# Interface mutations in a minibinder against a DUF882 domain-containing protein

The target was a DUF882 domain-containing protein: MSIGKYFEEYEFACTCERHEGDGYGHNKLDHLIDKRLVDLLDAIRERLGVPLYINSGYRCPEHNEEVGGVSNSQHVEGTAADITYDGIDVDYLAAIAEECGADGIGRYYDQDFVHVDVRGYAARWSDRD

The starting minibinder had the sequence: QSKDEAVSLVAKYFMELGGISEKRARKIFKRVAKRYIKRHGLNLSVEEIAQLFVEKMESLSKDEVLRLYNETDSYEGFVFKILAQ

A model of the two together, with the target as the first chain:
């Protein structure tokens, strides 16, 4: 089902092997994906002007640990997404996220995505600096 | 710190901050350190990166470490922030 203007609920699903067979059941619970995150992503997508892909949305705690997320990761709370687009410029996408009011922004130049979240306070990091 | 001790201390920090197992902590750090080495074009080992990380951690107060941990979302981001200090 649609969530926000530009996304479907399944795009936020935990991608771990433990959830593969259950059809991403975590994402049937609207309360797991924070509306503020959806509003942020809609704004980013609208400003970007091309399709925005969610590499990782919700992560169950076990998957979060496996991929190196911190124990209090925003992905576990449904308040974060790792986003990209075809031909990504990481700095450009991060700048759009800044303008749209993202709280946390992580630049992953080696992996070609930007982490955005709505944690309620500013956080900035990168895999470069 | 000796190189042998440094990796063990990194794992201990990750266990204390995140509650993950020693095996998981070592695996995560090794992956992150290799990315850091490649990103910066360094001629250093994972063990030497661990030594640098520990030196930076020891130069920071507990509150500063927690702030940096909470300013990221991944151990990769945390390690890179610590190494940038």
């Amino acid at each position: 089902m649609s969530i926000g203007k530009y996304f479907e609920e399944y795009e936020f699903a935990c991608t771990c092997e433990r959830h593969e067979g259950d059809g991403y059941g975590h994402n049937k619970l609207d309360h797991l994906i924070d509306k503020r995150l959806v509003d942020l992503l809609d704004a980013i997508r609208e400003r970007l002007g091309v399709p925005l892909y969610i590499n990782s949305g919700y992560r169950c705690p076990e998957h979060n640990e496996e991929v190196g997320g911190v124990s209090n990761s925003q992905h576990v709370e449904g308040t974060a997404a790792d986003i990209t687009y075809d031909g990504i410029d990481v700095d450009y996408l991060a700048a759009i996220a800044e303008e749209c009011g993202a709280d946390g922004i992580g630049r992953y130049y080696d992996q070609d995505f930007v982490h955005v979240d709505v944690r309620g306070y500013a956080a900035r990091w990168s895999d470069r600096d | 710190q000796s190189k042998d001790e440094a990796v063990s201390l990194v794992a201990k920090y990750f266990m204390e901050l995140g509650g993950i197992s020693e095996k998981r902590a070592r695996k995560i750090f090794k992956r992150v350190a290799k990315r850091y080495i490649k990103r910066h074009g360094l001629n250093l080992s994972v063990e030497e990166i661990a030594q640098l990380f520990v030196e930076k951690m020891e130069s920071l107060s507990k509150d500063e470490v927690l702030r940096l941990y909470n300013e990221t979302d991944s151990y990769e981001g945390f390690v890179f922030k610590i190494l940038a200090q």

All structures and binding effects described here were computed, and none was measured.

## The central loop and its flanking helices

In round 1, the prediction for the binder mutations p.Gly18His + p.Arg24Asn + p.Ser74Val was weakened binding relative to the starting design, which remained the running best. On helix 2, Asn24 replaced arginine's salt bridge to target Glu65 with a hydrogen bond and no longer packed against target Glu66. In the central loop, between helices 4 and 5, Val74 could not reproduce serine's hydrogen bond to target Tyr108. Position 18 on helix 1 stayed peripheral, while binder Ile28 and Asn70 lost contact with target Gly68 and Asn72, respectively. Any of these losses may have contributed.

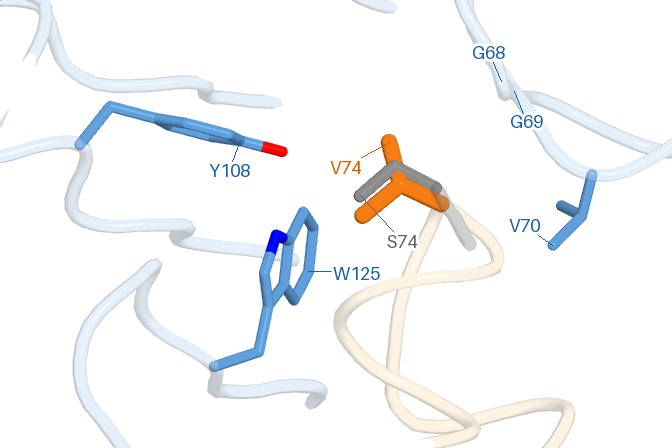
Binder p.Ser74Val near target Val70, Tyr108 and Trp125, with the old side chain gray, the new one orange and target residues blue. Only one of the repeated predictions is pictured each time, with dashes for its possible hydrogen bonds; the text follows the consensus of the predictions, so the two can differ.

The predicted outcome of p.Arg35Pro + p.Tyr69Leu in round 2 was a large loss of binding. The variant could not be placed reliably on the target. On helix 4, binder Tyr69 had rested against target Val70 and hydrogen-bonded to target Ser71, a bond unavailable to a leucine side chain. Binder Arg35 had only grazed the target, but proline may have distorted helix 2.

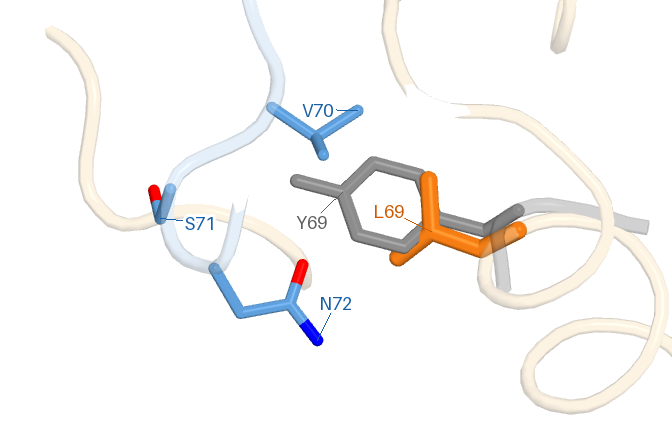
Binder p.Tyr69Leu beside target Val70, Ser71 and Asn72.

With p.Asp73Pro + p.Phe80Pro + p.Lys81Glu in round 3, modelled binding became much worse. No dependable complex emerged. Binder Asp73 had formed a salt bridge with target Arg119 and hydrogen bonds with target Val70, Ser73 and Gln74. On helix 5, Phe80 had packed against target Asp127, and Lys81 had bonded to the backbone of target Arg124. The prolines could have deformed both loop and helix.

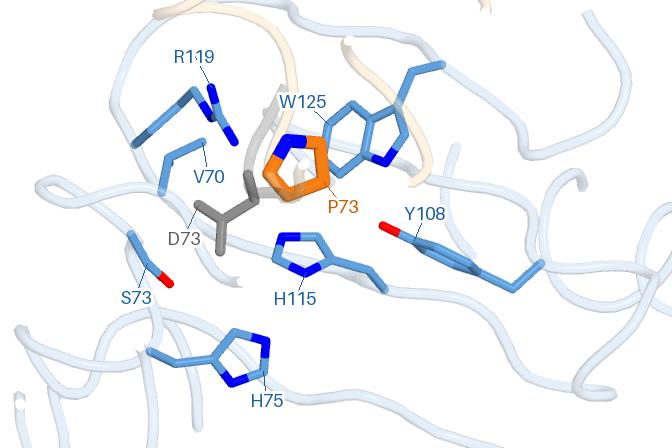
Binder p.Asp73Pro, overlaid on the earlier pose, near target Val70, Ser73 and Arg119.

In round 4, p.Asp73Asn alone greatly weakened predicted affinity. Although asparagine nearly matches aspartate in size, the binding mode became uncertain. This suggested that the charge paired with target Arg119, or the carboxylate's hydrogen-bonding pattern, was needed despite the nearby negative charge of target Asp117.

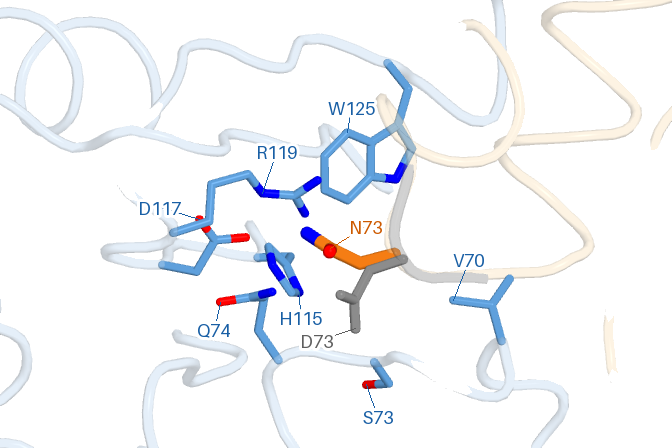
Binder p.Asp73Asn, overlaid on the earlier pose, near target Ser73, Asp117 and Arg119.

## The contacts along helix 2

The p.Arg24Ile + p.Val32Asp + p.His40Phe variant of round 5, set against the running best, was a weaker predicted binder. Binder Ile24 still touched target Glu65 but could not pair with its charge. Binder positions 32 and 40 made no lasting contact, while Arg31 gained a hydrogen bond to the backbone of target Val67. As in round 1, the missing salt bridge was a plausible but unisolated cause.

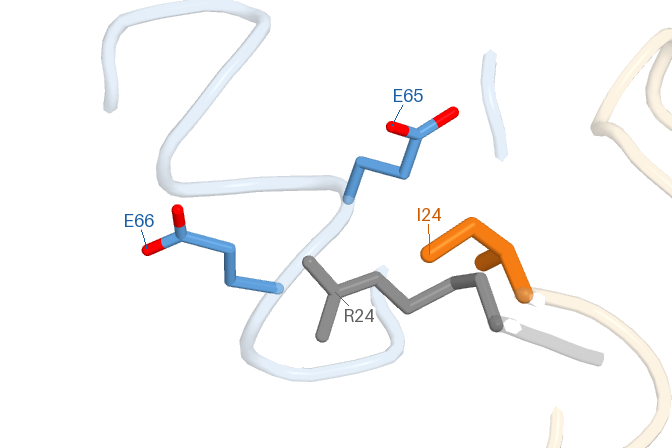
Binder p.Arg24Ile beside target Glu65 and Glu66.

Carrying p.Arg39Tyr + p.His40Trp in round 6, the binder was predicted to be severely impaired. Its placement was unresolved. Binder Arg39 had formed salt bridges with target Asp110 and Asp127, while His40 had brushed target Arg128. Bulky, neutral rings probably suited this largely acidic patch poorly.

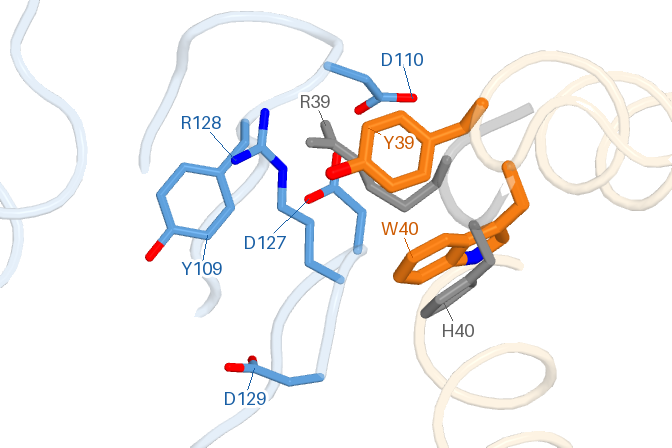
Binder p.Arg39Tyr + p.His40Trp near target Asp110, Asp127 and Arg128.

## The junction of helix 4 and the loop

In round 7, the prediction for p.Thr72Val was improved binding, and this variant replaced the starting design as the running best. Like threonine, valine packed against target Trp125 and made a backbone hydrogen bond to target Arg119. The unchanged contacts did not explain the gain, although exchanging a hydroxyl for a methyl may have suited the neighbouring indole ring.

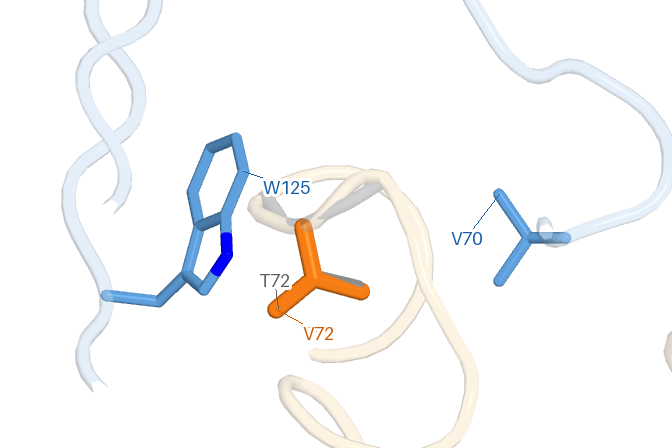
Binder p.Thr72Val beside target Val70 and Trp125.

The computed outcome of p.Val72Tyr + p.Asp73Phe + p.Phe80Trp in round 8 was a large loss of binding. No credible arrangement was found. The loop gave up its charge partner for target Arg119, and the larger rings may have crowded target Trp125 or, at binder position 80, target Asp127 and Arg128.

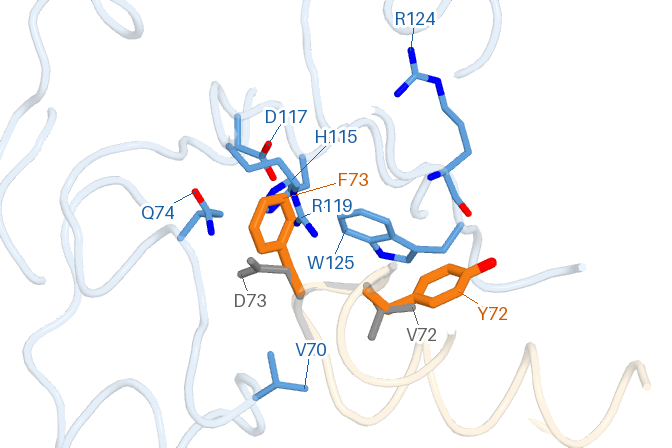
Binder p.Val72Tyr + p.Asp73Phe, overlaid on the earlier pose, near target His115, Arg119 and Trp125.

With p.Arg31Trp + p.Glu71Val + p.Val72Asp in round 9, expected binding became far worse. The complex was poorly defined. Binder Arg31 and Glu71 had made only glancing contacts, so a charge placed against target Trp125 by Asp72 was one reasonable explanation, though it was never tested alone.

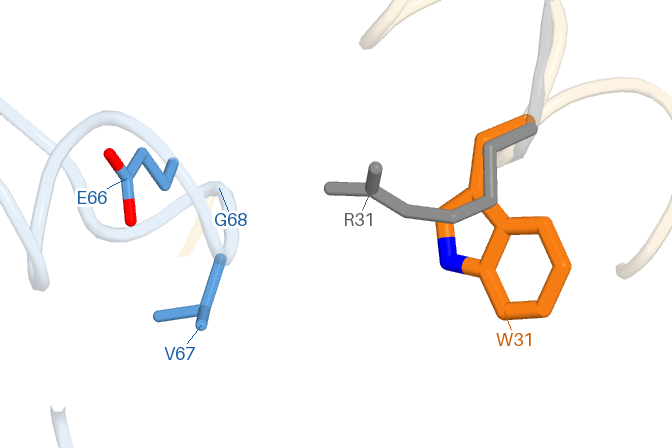
Binder p.Arg31Trp, overlaid on the earlier pose, near target Glu66, Val67 and Gly68.

In round 10, p.Tyr69Gln + p.Glu71Trp + p.Tyr75Asn sharply reduced predicted affinity. The new contacts could not be assigned with confidence. Binder Tyr75, on helix 5, had lain across target Gly68, Gly69 and Val70, with Tyr69 also covering that valine. Glycines expose flat backbone that suits an aromatic ring, and the smaller amides probably could not replace this packing.

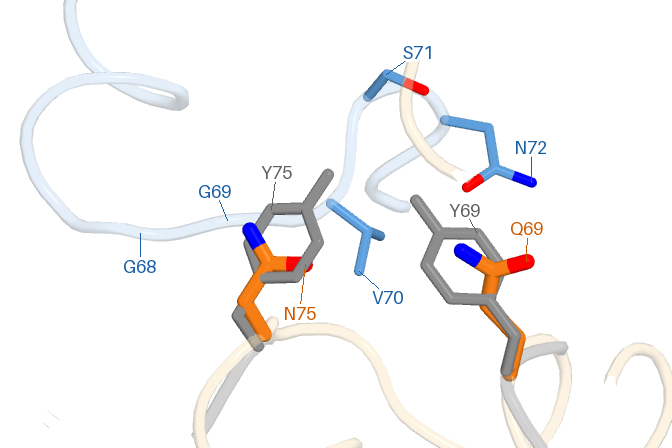
Binder p.Tyr69Gln + p.Tyr75Asn along target Gly68 to Asn72.

The p.Glu71Leu variant of round 11 was modelled as a weaker binder than the running best. Where glutamate had only skimmed the surface, leucine packed against target Ala123 and made a backbone hydrogen bond to target Arg119. Binder Val72, however, lost its own bond to that arginine, suggesting an unfavorable shift of the loop.

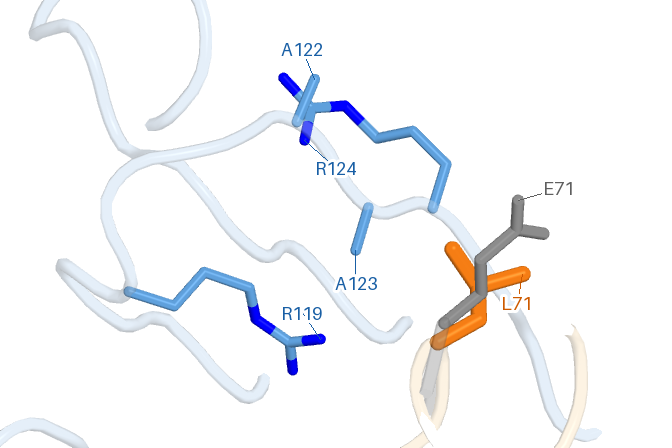
Binder p.Glu71Leu near target Arg119, Ala123 and Arg124.

Carrying p.Asn70Arg + p.Asp73Tyr in round 12, the design was greatly impaired in predicted binding. It adopted no convincing orientation. Binder Asn70, on helix 4, had hydrogen-bonded to target Asn72 and made backbone bonds with target Arg119 and Tyr121. Arginine may have disturbed these, but round 4 suggested that losing binder Asp73 would have sufficed.

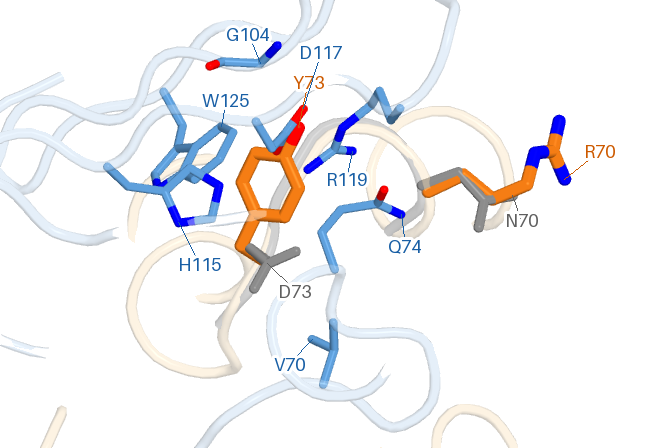
Binder p.Asn70Arg + p.Asp73Tyr, overlaid on the earlier pose, near target His115, Arg119 and Trp125.

## The surface around target Tyr108 and Asp110

In round 13, the prediction for p.Arg39His + p.Ser74Asp was improved binding, and both mutations joined Val72 in the running best. Binder Asp74 kept the hydrogen bond to target Tyr108 and added packing against it. Binder His39 exchanged the salt bridge to target Asp110 for a hydrogen bond and packing, and removed a like charge from beside target Arg128. Either change could have produced the gain.

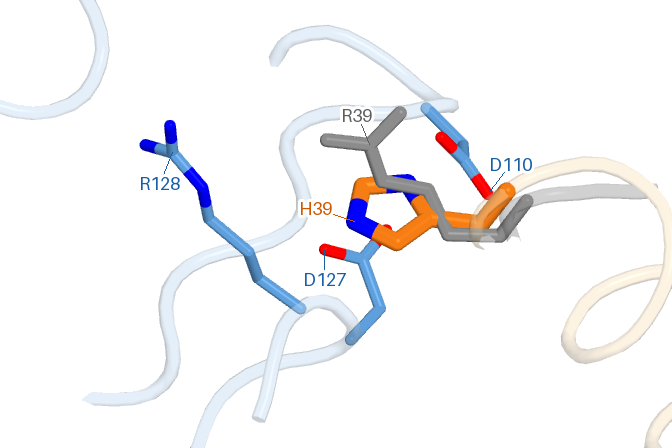
Binder p.Arg39His near target Asp110, Asp127 and Arg128.

The predicted outcome of p.Arg35His + p.Asp74Met + p.Gly77Leu in round 14 was a large loss of binding. Binder His35 made no sustained contact, and Met74 left target Tyr108 for target Val67, Gly68 and Gly69. On helix 5, Leu77 pressed against target Tyr108 and Trp125 to Asp127, where glycine had left room. Binder Asp73 gained a salt bridge to target Arg59, but binder Ile28, Arg31 and His39 all lost contacts. The added bulk may have levered helix 2 away.

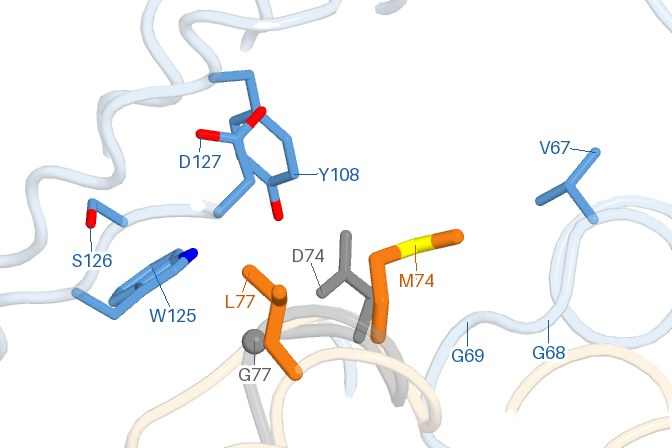
Binder p.Asp74Met + p.Gly77Leu near target Gly68, Tyr108 and Trp125.

With p.His39Lys + p.Asp73Trp + p.Phe80His in round 15, computed binding became much worse. The docking was unreliable. Tryptophan removed the charge facing target Arg119 and was probably too large for the space beside target His115 and Trp125. The effects of the other mutations, both near target Arg128, could not be separated.

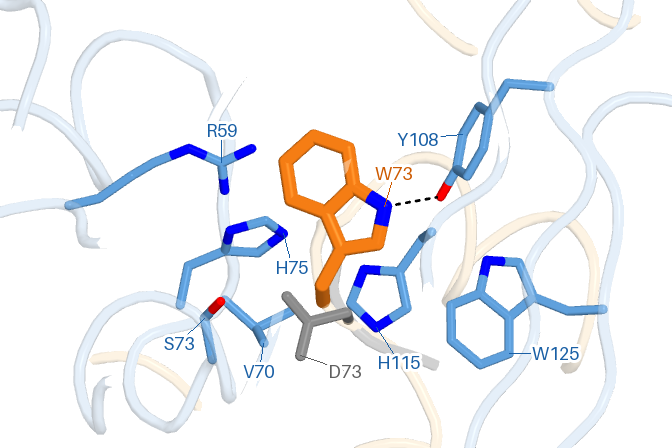
Binder p.Asp73Trp among target Arg59, His115 and Trp125.

In round 16, p.His39Ser + p.Asp74Glu + p.Tyr75Glu greatly lowered expected affinity. No well-defined complex resulted. Losing the ring over target Gly68 to Val70 was a plausible cause, as in round 10. The shorter binder Ser39 and longer Glu74 may also have been poorly placed for target Asp110 and Tyr108.

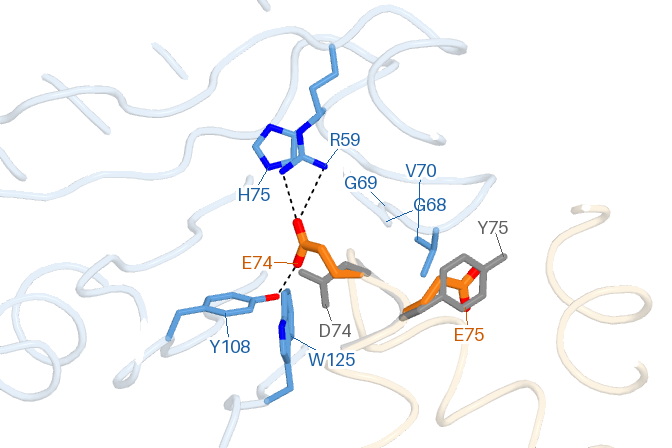
Binder p.Asp74Glu + p.Tyr75Glu near target Gly68, Val70 and Tyr108.

The p.His39Arg + p.Leu68Phe + p.Glu76Gln variant of round 17, set against the running best, was a stronger predicted binder and was retained. On helix 5, Gln76 gave up glutamate's hydrogen bond to target Gln111, packed against target Tyr108 and removed a negative charge near target Asp127. Binder Arg39 restored the salt bridge to target Asp110, while position 68 on helix 4 still made no consistent contact. Reduced repulsion at binder position 76 may have helped, but no mutation was isolated.

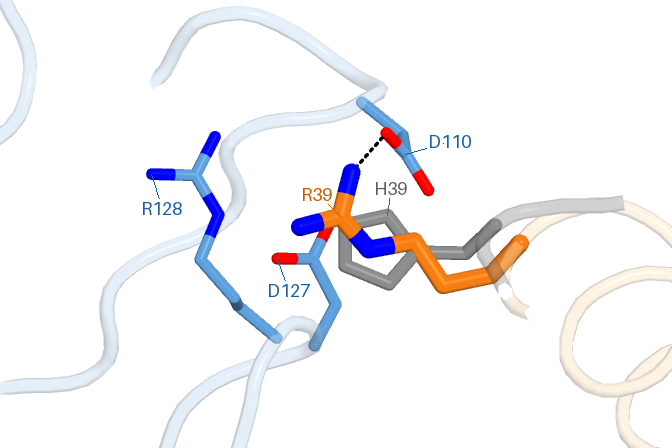
Binder p.His39Arg near target Asp110, Asp127 and Arg128.

## The interface as a whole

The best design overall came from round 17. It differed from the start by p.Leu68Phe + p.Thr72Val + p.Ser74Asp + p.Glu76Gln and was predicted to bind far better, with a confidently modelled interface.

Its sequence was: QSKDEAVSLVAKYFMELGGISEKRARKIFKRVAKRYIKRHGLNLSVEEIAQLFVEKMESLSKDEVLRFYNEVDDYQGFVFKILAQ

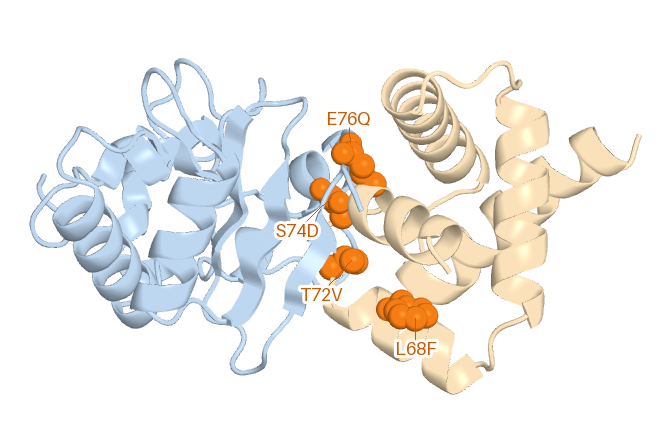
The final complex, with the target pale blue, the binder pale orange and side chains that differ from the start as orange spheres.

The predictions favored a compact binder loop centred on Asp73, paired with target Arg119, where even asparagine was not tolerated. Beside it, they favored a small nonpolar valine at position 72 against target Trp125, the only gain traced to a single mutation. Less directly, combined mutations supported a short hydrogen-bonding residue at binder position 74 and neutral glutamine at 76, both facing target Tyr108, and tyrosines at 69 and 75 over target Gly68 to Ser71. On helix 2, they supported Arg24 opposite target Glu65 and arginine or histidine at 39 opposite target Asp110.

The predictions disfavored variants that replaced binder Asp73 or either of these tyrosines, put proline into a helix, or introduced bulky hydrophobic residues at binder positions 71, 74 or 77. New packing did not appear to compensate when existing hydrogen bonds were lost along with it at those positions.